Client: My target is a bacterial transcriptional regulator of the Rrf2 family.

Target sequence: MSFDSRLSSVLHLLLHLMETQNAIPSDRLAAALNSNPVVVRRTMAGLRDAGLVSSEKGHGGGWRLACDPAHTTLLDVYRALGSPTLFALGNRSERPTCLVEQAVNAALNDTLQQAEALITAQLQALTLTALASDFQFRLKQAQSNQTLCAPQENPHAL

Starting 90-residue minibinder: GEEELEELYRNDPDYRFLYEKSRRVFGPDIGLENIPPEMVRVLRRIIPRLRELSAEDYYAFMTEVTNYYDGDDYDISDEELEAILRRAEA

The predicted pose of the binder on its target:
Amino acid sequence: MSFDSRLSSVLHLLLHLMETQNAIPSDRLAAALNSNPVVVRRTMAGLRDAGLVSSEKGHGGGWRLACDPAHTTLLDVYRALGSPTLFALGNRSERPTCLVEQAVNAALNDTLQQAEALITAQLQALTLTALASDFQFRLKQAQSNQTLCAPQENPHAL
Amino acid sequence: GEEELEELYRNDPDYRFLYEKSRRVFGPDIGLENIPPEMVRVLRRIIPRLRELSAEDYYAFMTEVTNYYDGDDYDISDEELEAILRRAEA
Repeated sequence: MSFDSRLSSVLHLLLHLMETQNAIPSDRLAAALNSNPVVVRRTMAGLRDAGLVSSEKGHGGGWRLACDPAHTTLLDVYRALGSPTLFALGNRSERPTCLVEQAVNAALNDTLQQAEALITAQLQALTLTALASDFQFRLKQAQSNQTLCAPQENPHAL
Repeated sequence: GEEELEELYRNDPDYRFLYEKSRRVFGPDIGLENIPPEMVRVLRRIIPRLRELSAEDYYAFMTEVTNYYDGDDYDISDEELEAILRRAEA
């Protein structure tokens, strides 16, 4: 799973867990993400350690939501993932010796800080419940069209 | 952490087998952290049979084991492991 898609994939997993009271095993979650169960289990274990999901062992076991989705924000999820770096920009040298390189690095850092602040604010403003409600609305529109996968012009990847 | 897993990889041929076959079968996203040390302890007795599995059968076996361990509970009996292995071989 690429670094850029971790938050999106995790939100996708959490939305699936919100659809049912039943625990969902890692292989069913992996099918939803076009991934494999070994990697998904590791991801889910990390979310459990962060308090977002809980697990049941054995046959018929799996994962279920352990947070209150009405009070859990997308920022909470992002921080549970370790606040992964979103950008691969910046200084190749920790101590550049050229004034031009120093000025470029300062401008990039400031821009990245402002971008991260904007992203953080947007993630804080949206709960898992609000995200799920938007998906349910979009699913119902797709079902009334009797075409669930093909004609969506702006599908959510979450 | 990571240093302990790398030490295990270097020194435990059963751990190394599970990691390497899992990486071949499930793909390059498999890291050392995806094979917990407790999994090696539980699976050690059947590793010779796991070495003989095709990629398809290994995938089926490890998928069932992973579902069983979703709770980080490695208390799976030898009898249940045998049942999982026979289903994967069929």

Where does the binder sit?

Consultant: It covers a nonpolar patch at target P37 and V38, with S26 and D27 alongside. The site continues past basic R41, R42 and R48 to S55, W63 and the loop carrying K57, G58 and H59. All structures and binding outcomes here are computed estimates, and none has been measured.

Client: If we introduce T66V and G71F into the binder, should we expect improvement?

Consultant: Yes, improvement is expected. In helix 4, V66 keeps threonine's contacts with target P37 and R41, adds V38, and hydrogen-bonds to S26 through its backbone. Valine plausibly suits this nonpolar patch. Loop residue F71 only grazes R41, while binder D70 trades hydrogen bonds to S26 and W63 for one to S55 and salt bridges with R41 and R48. Neither change can take sole credit, and both enter the baseline, the best design so far.

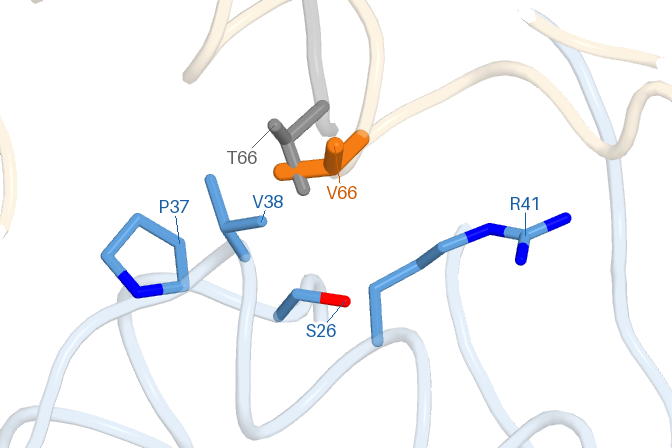
T66V beside target S26, P37, V38 and R41, with the old side chain gray, the new one orange and target residues blue. Throughout, dashed lines are the polar contacts of just the one model drawn; the discussion ignores those that don't recur across predictions.

Client: Do I30F and D70Y weaken binding?

Consultant: Yes, sharply, by prediction. In the baseline, these loop residues meet different surfaces: I30 rests on target V38, and D70 pairs with R41 and R48. The mutant has no reliable bound structure, so I cannot say which aromatic replacement is responsible.

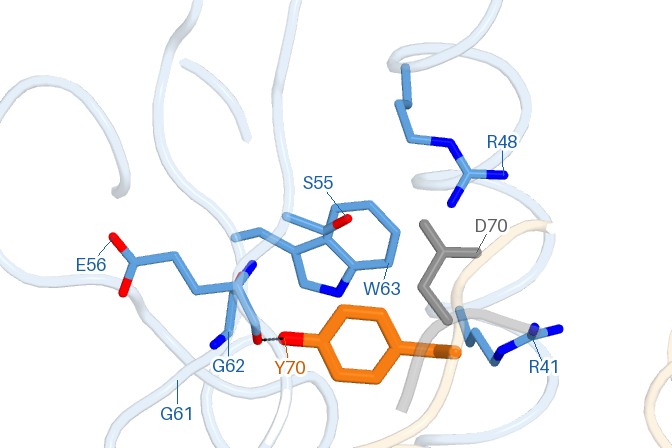
D70Y with target R41, R48, S55 and W63.

Client: Would Y68F strengthen the grip?

Consultant: No, predicted binding stays roughly where it is. This helix 4 residue keeps its backbone hydrogen bond to target G58 and its packing against G58 and H59, losing G61. The hydroxyl appears dispensable, but the baseline retains tyrosine.

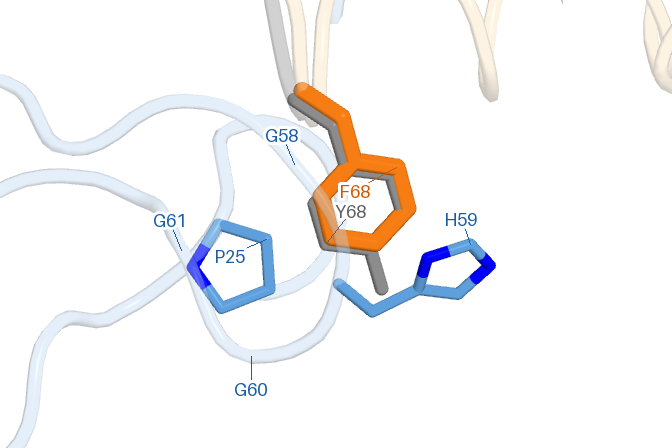
Y68F beside target G58, H59 and G61.

Client: What's the verdict on F26K with N34D?

Consultant: Unfavorable: much weaker predicted binding. Binder F26, in helix 2, normally covers target N36, P37 and V38, and loop residue N34 touches V39. A charged lysine may suit that patch poorly, but no dependable pose emerges and the two changes are not separated.

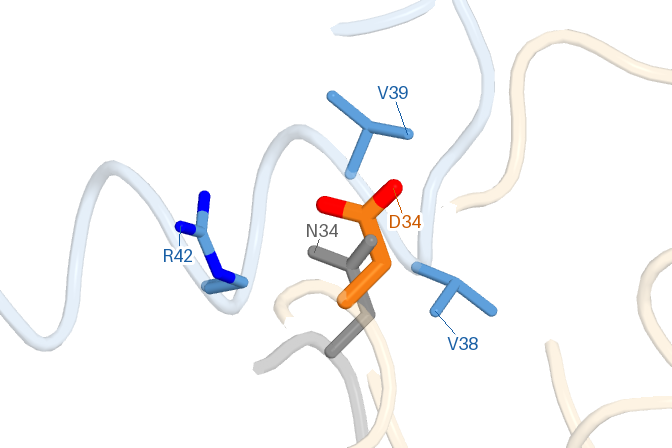
N34D near target V38, V39 and R42.

Client: Should we expect improvement from I30M and Y68E?

Consultant: No, expect a decline. M30 still meets target V38, as isoleucine does. E68, however, only brushes H59, losing tyrosine's packing and the backbone bond to G58. Losing the ring is a plausible cause, though methionine may contribute.

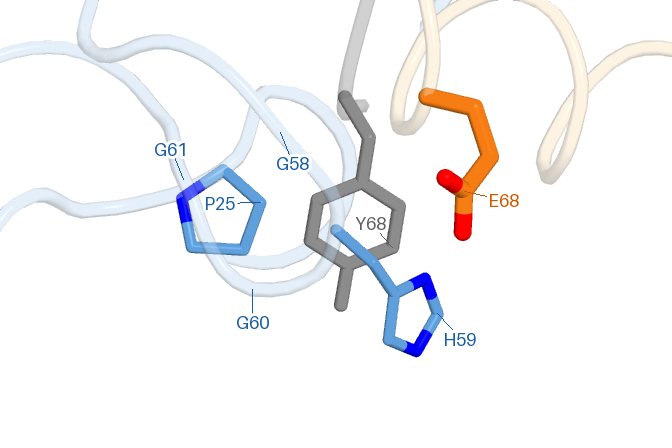
Y68E beside target G58, H59 and G61.

Client: Does D70F weaken binding?

Consultant: No, it is predicted to strengthen it. That is despite losing the salt bridges to target R41 and R48 and the hydrogen bond to S55. F70 itself hardly reaches R41, but its binder neighbor F71 now settles against S55, K57 and G62. I infer an indirect benefit, with the loop rearranging to seat that ring. D70F joins the baseline.

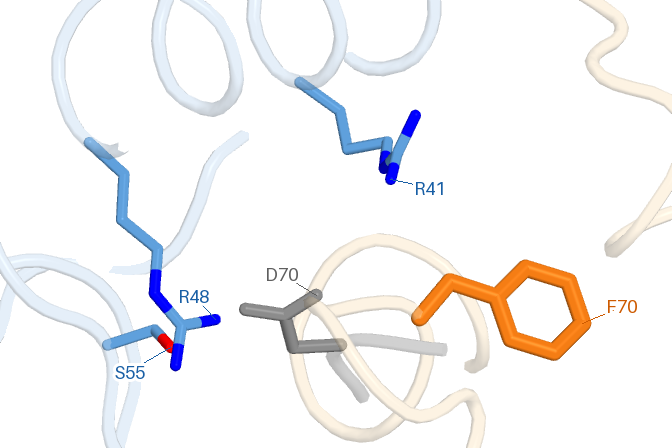
D70F with target R41, R48 and S55.

Client: Would D29Q and Y68N tighten the grip?

Consultant: No, the modelled grip weakens. Loop position 29 goes from skimming target V39 to skimming N34, S35 and N36 too. N68 preserves the G58 backbone bond and contacts with G58 and H59, but loses P25, which tyrosine reaches in this baseline. A smaller polar side chain may cover too little, although D29Q could share the blame.

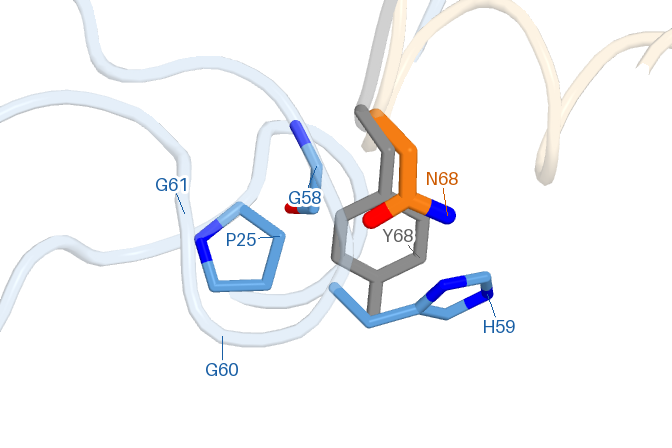
Y68N beside target P25, G58 and H59.

Client: What's the verdict on V66A with Y69F?

Consultant: Strongly unfavorable in prediction. In helix 4, V66 lies against target P37 and R41, and Y69 against K57. Alanine offers less packing surface and phenylalanine lacks a hydroxyl, but without a trustworthy pose I cannot tell which loss matters.

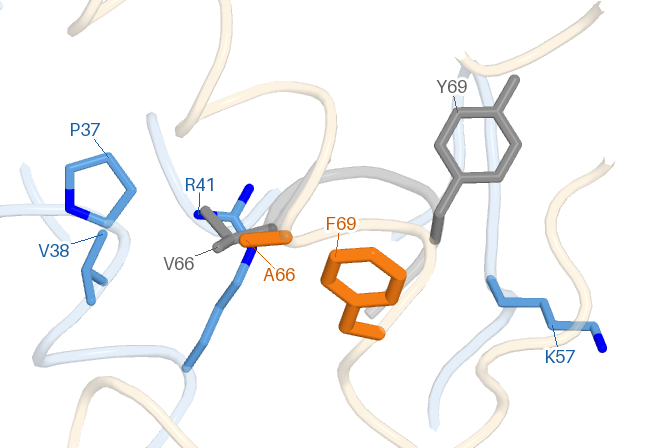
V66A and Y69F with target P37, V38, R41 and K57.

Client: If we introduce F26H, should the binder improve?

Consultant: No, a decline is expected. Histidine touches the same target N36, P37 and V38. Elsewhere, binder I30 gains N36 and F71 loses G62, which explains little. The likely difference is chemical: a smaller, more polar ring is a poorer partner for proline and valine.

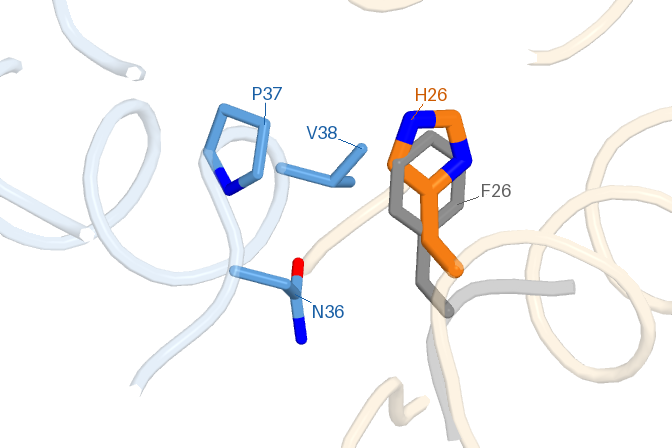
F26H against target N36, P37 and V38.

Client: Do N67A and F71L weaken binding?

Consultant: Yes, the predicted loss is large. N67, in helix 4, hydrogen-bonds to the backbones of target S26 and D27 and to the D27 side chain. Alanine merely touches D27. L71 keeps S55, K57 and W63 and gains a backbone bond to R48, but loses G62, while binder D75 loses its K57 salt bridge. I suspect the missing asparagine bonds most, though neither change is isolated.

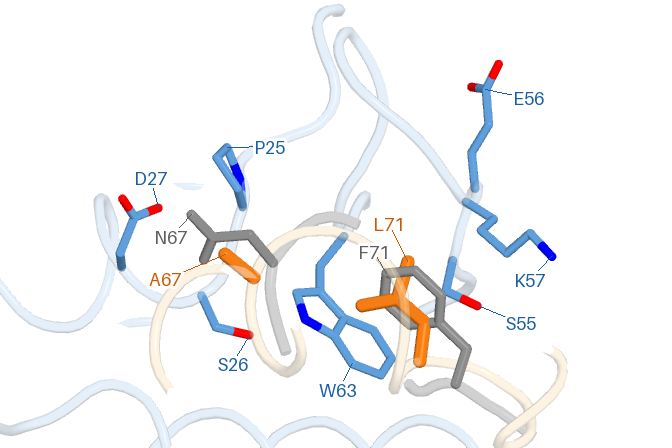
N67A and F71L with target S26, D27, S55, K57 and W63.

Client: Would N34D with V65A strengthen the grip?

Consultant: Yes, predicted binding strengthens. D34 touches target V39 just as asparagine does, and position 65, in helix 4, has no lasting target contact before or after. Elsewhere, binder E33 and E80 gain salt bridges with R42 and K57, F71 adds E56, and D72 loses its bridge to R48. Extra negative charge may suit this basic surface, but the credit cannot be divided. Both changes enter the baseline. N34D is evidently tolerable here, which points toward F26K in the earlier pairing.

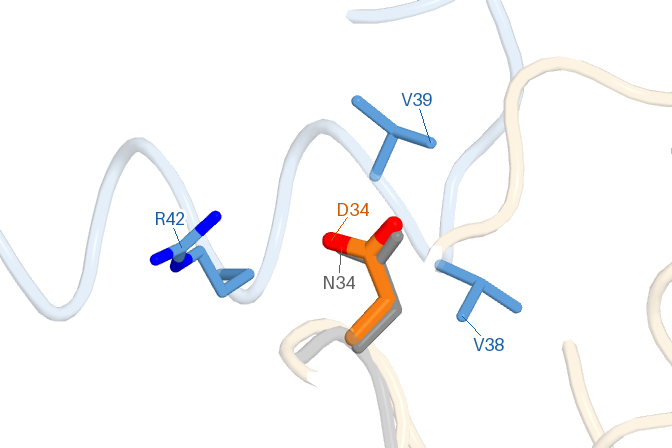
N34D beside target V38, V39 and R42.

Client: What's the verdict on Y68M with D72Y?

Consultant: Unfavorable: far weaker computed binding. M68 gives up target P25, G58 and H59 and only grazes K57. Loop position 72, previously against R48, now packs on S55, E56, K57 and W63 and hydrogen-bonds to S26 and R48. Binder F71 shifts toward V40, R41 and M44, while N67 loses P25 and its S26 bond. The new tyrosine seems to take F71's place, and its contacts apparently cannot offset the disrupted helix 4 contacts.

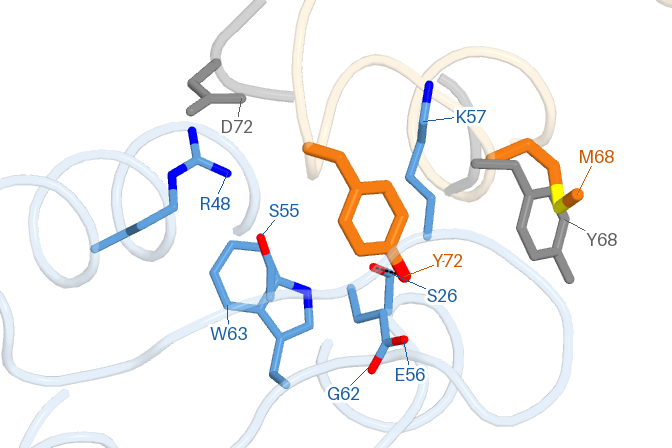
D72Y and Y68M with target S26, R48, S55, K57 and W63, the old binder overlaid on the new pose.

Client: Should we expect I35V and N67W to improve things?

Consultant: No, expect a steep decline, with no credible bound pose. Loop residue I35 only skims target V38, whereas N67 makes close hydrogen bonds to S26 and D27. Bulky tryptophan probably cannot reproduce them, although I35V remains a possible contributor.

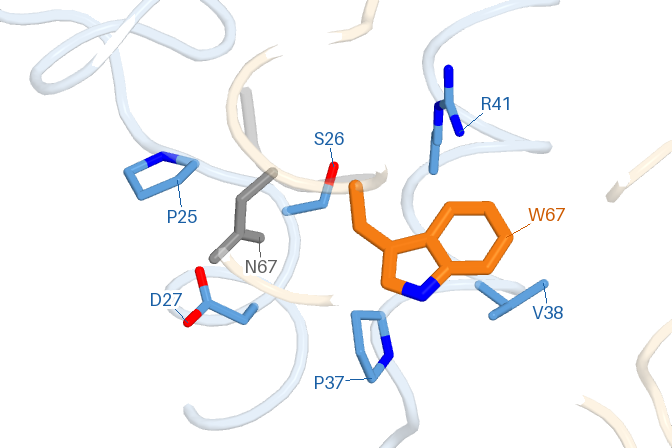
N67W with target P25, S26 and D27.

Client: Do I35Q and V66Q weaken binding?

Consultant: Yes, greatly, in the prediction. Q35 loses its slight touch on target V38. Q66 hydrogen-bonds to R41 and meets V38 but leaves P37, and binder D34 slides from V39 to V38. A long polar side chain may fit worse than valine here, or replacing I35 may unsettle the binder's loop.

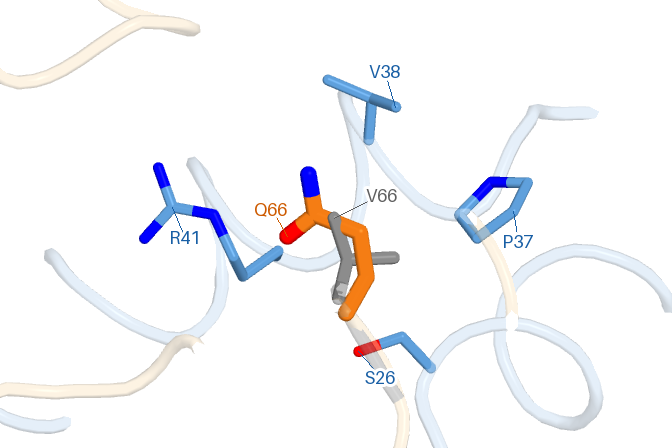
V66Q beside target P37, V38 and R41.

Client: Would F70Y strengthen the grip?

Consultant: No, it is predicted to weaken it. Where F70 barely reaches target R41, Y70 packs against S55, K57 and W63 and hydrogen-bonds to R41 and the G62 backbone. Yet binder F71 loses S55, E56 and K57. The rings seem to compete for one surface, with F71 the better occupant.

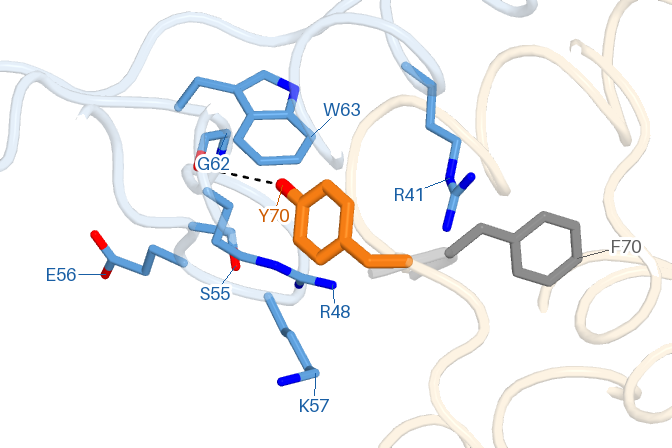
F70Y with target R41, S55, K57, G62 and W63.

Client: Which design comes out best overall?

Consultant: The one carrying N34D, V65A, V66 from T66V, D70F and G71F. It has a confidently modelled interface and far better predicted binding than the start.

Final sequence: GEEELEELYRNDPDYRFLYEKSRRVFGPDIGLEDIPPEMVRVLRRIIPRLRELSAEDYYAFMTEAVNYYFFDDYDISDEELEAILRRAEA

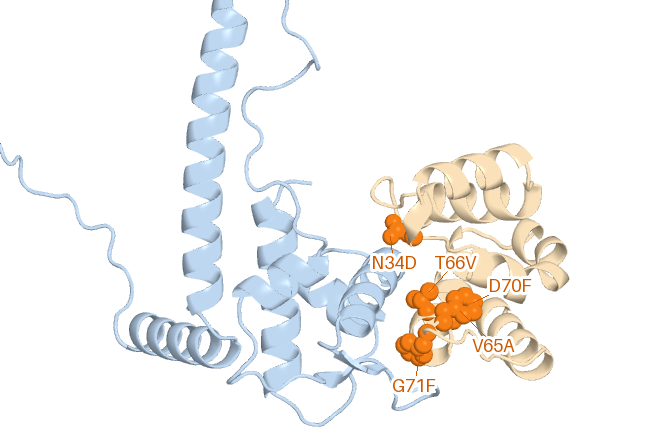
The final complex, with the target pale blue, the binder pale orange and side chains that differ from the start as orange spheres.

Client: So what does this target want from a binder?

Consultant: The predictions favor nonpolar cover around target P37 and V38, supplied by binder F26, I30 and V66. They favor asparagine at binder 67 for hydrogen bonds to target S26 and D27, and an aromatic ring at 68 against G58 and H59. Binder F71 lies on target S55, K57 and W63, with phenylalanine at 70 apparently leaving it room. Acidic binder residues E33, D75 and E80 complement target R42 and K57, although D70F shows that some salt bridges are expendable.

The predictions argue against a more polar residue at binder 26 and against tyrosine at 70. On less direct evidence from paired changes, they also discourage replacing V66 or N67, removing the ring at 68, or crowding F71 with a tyrosine at 72.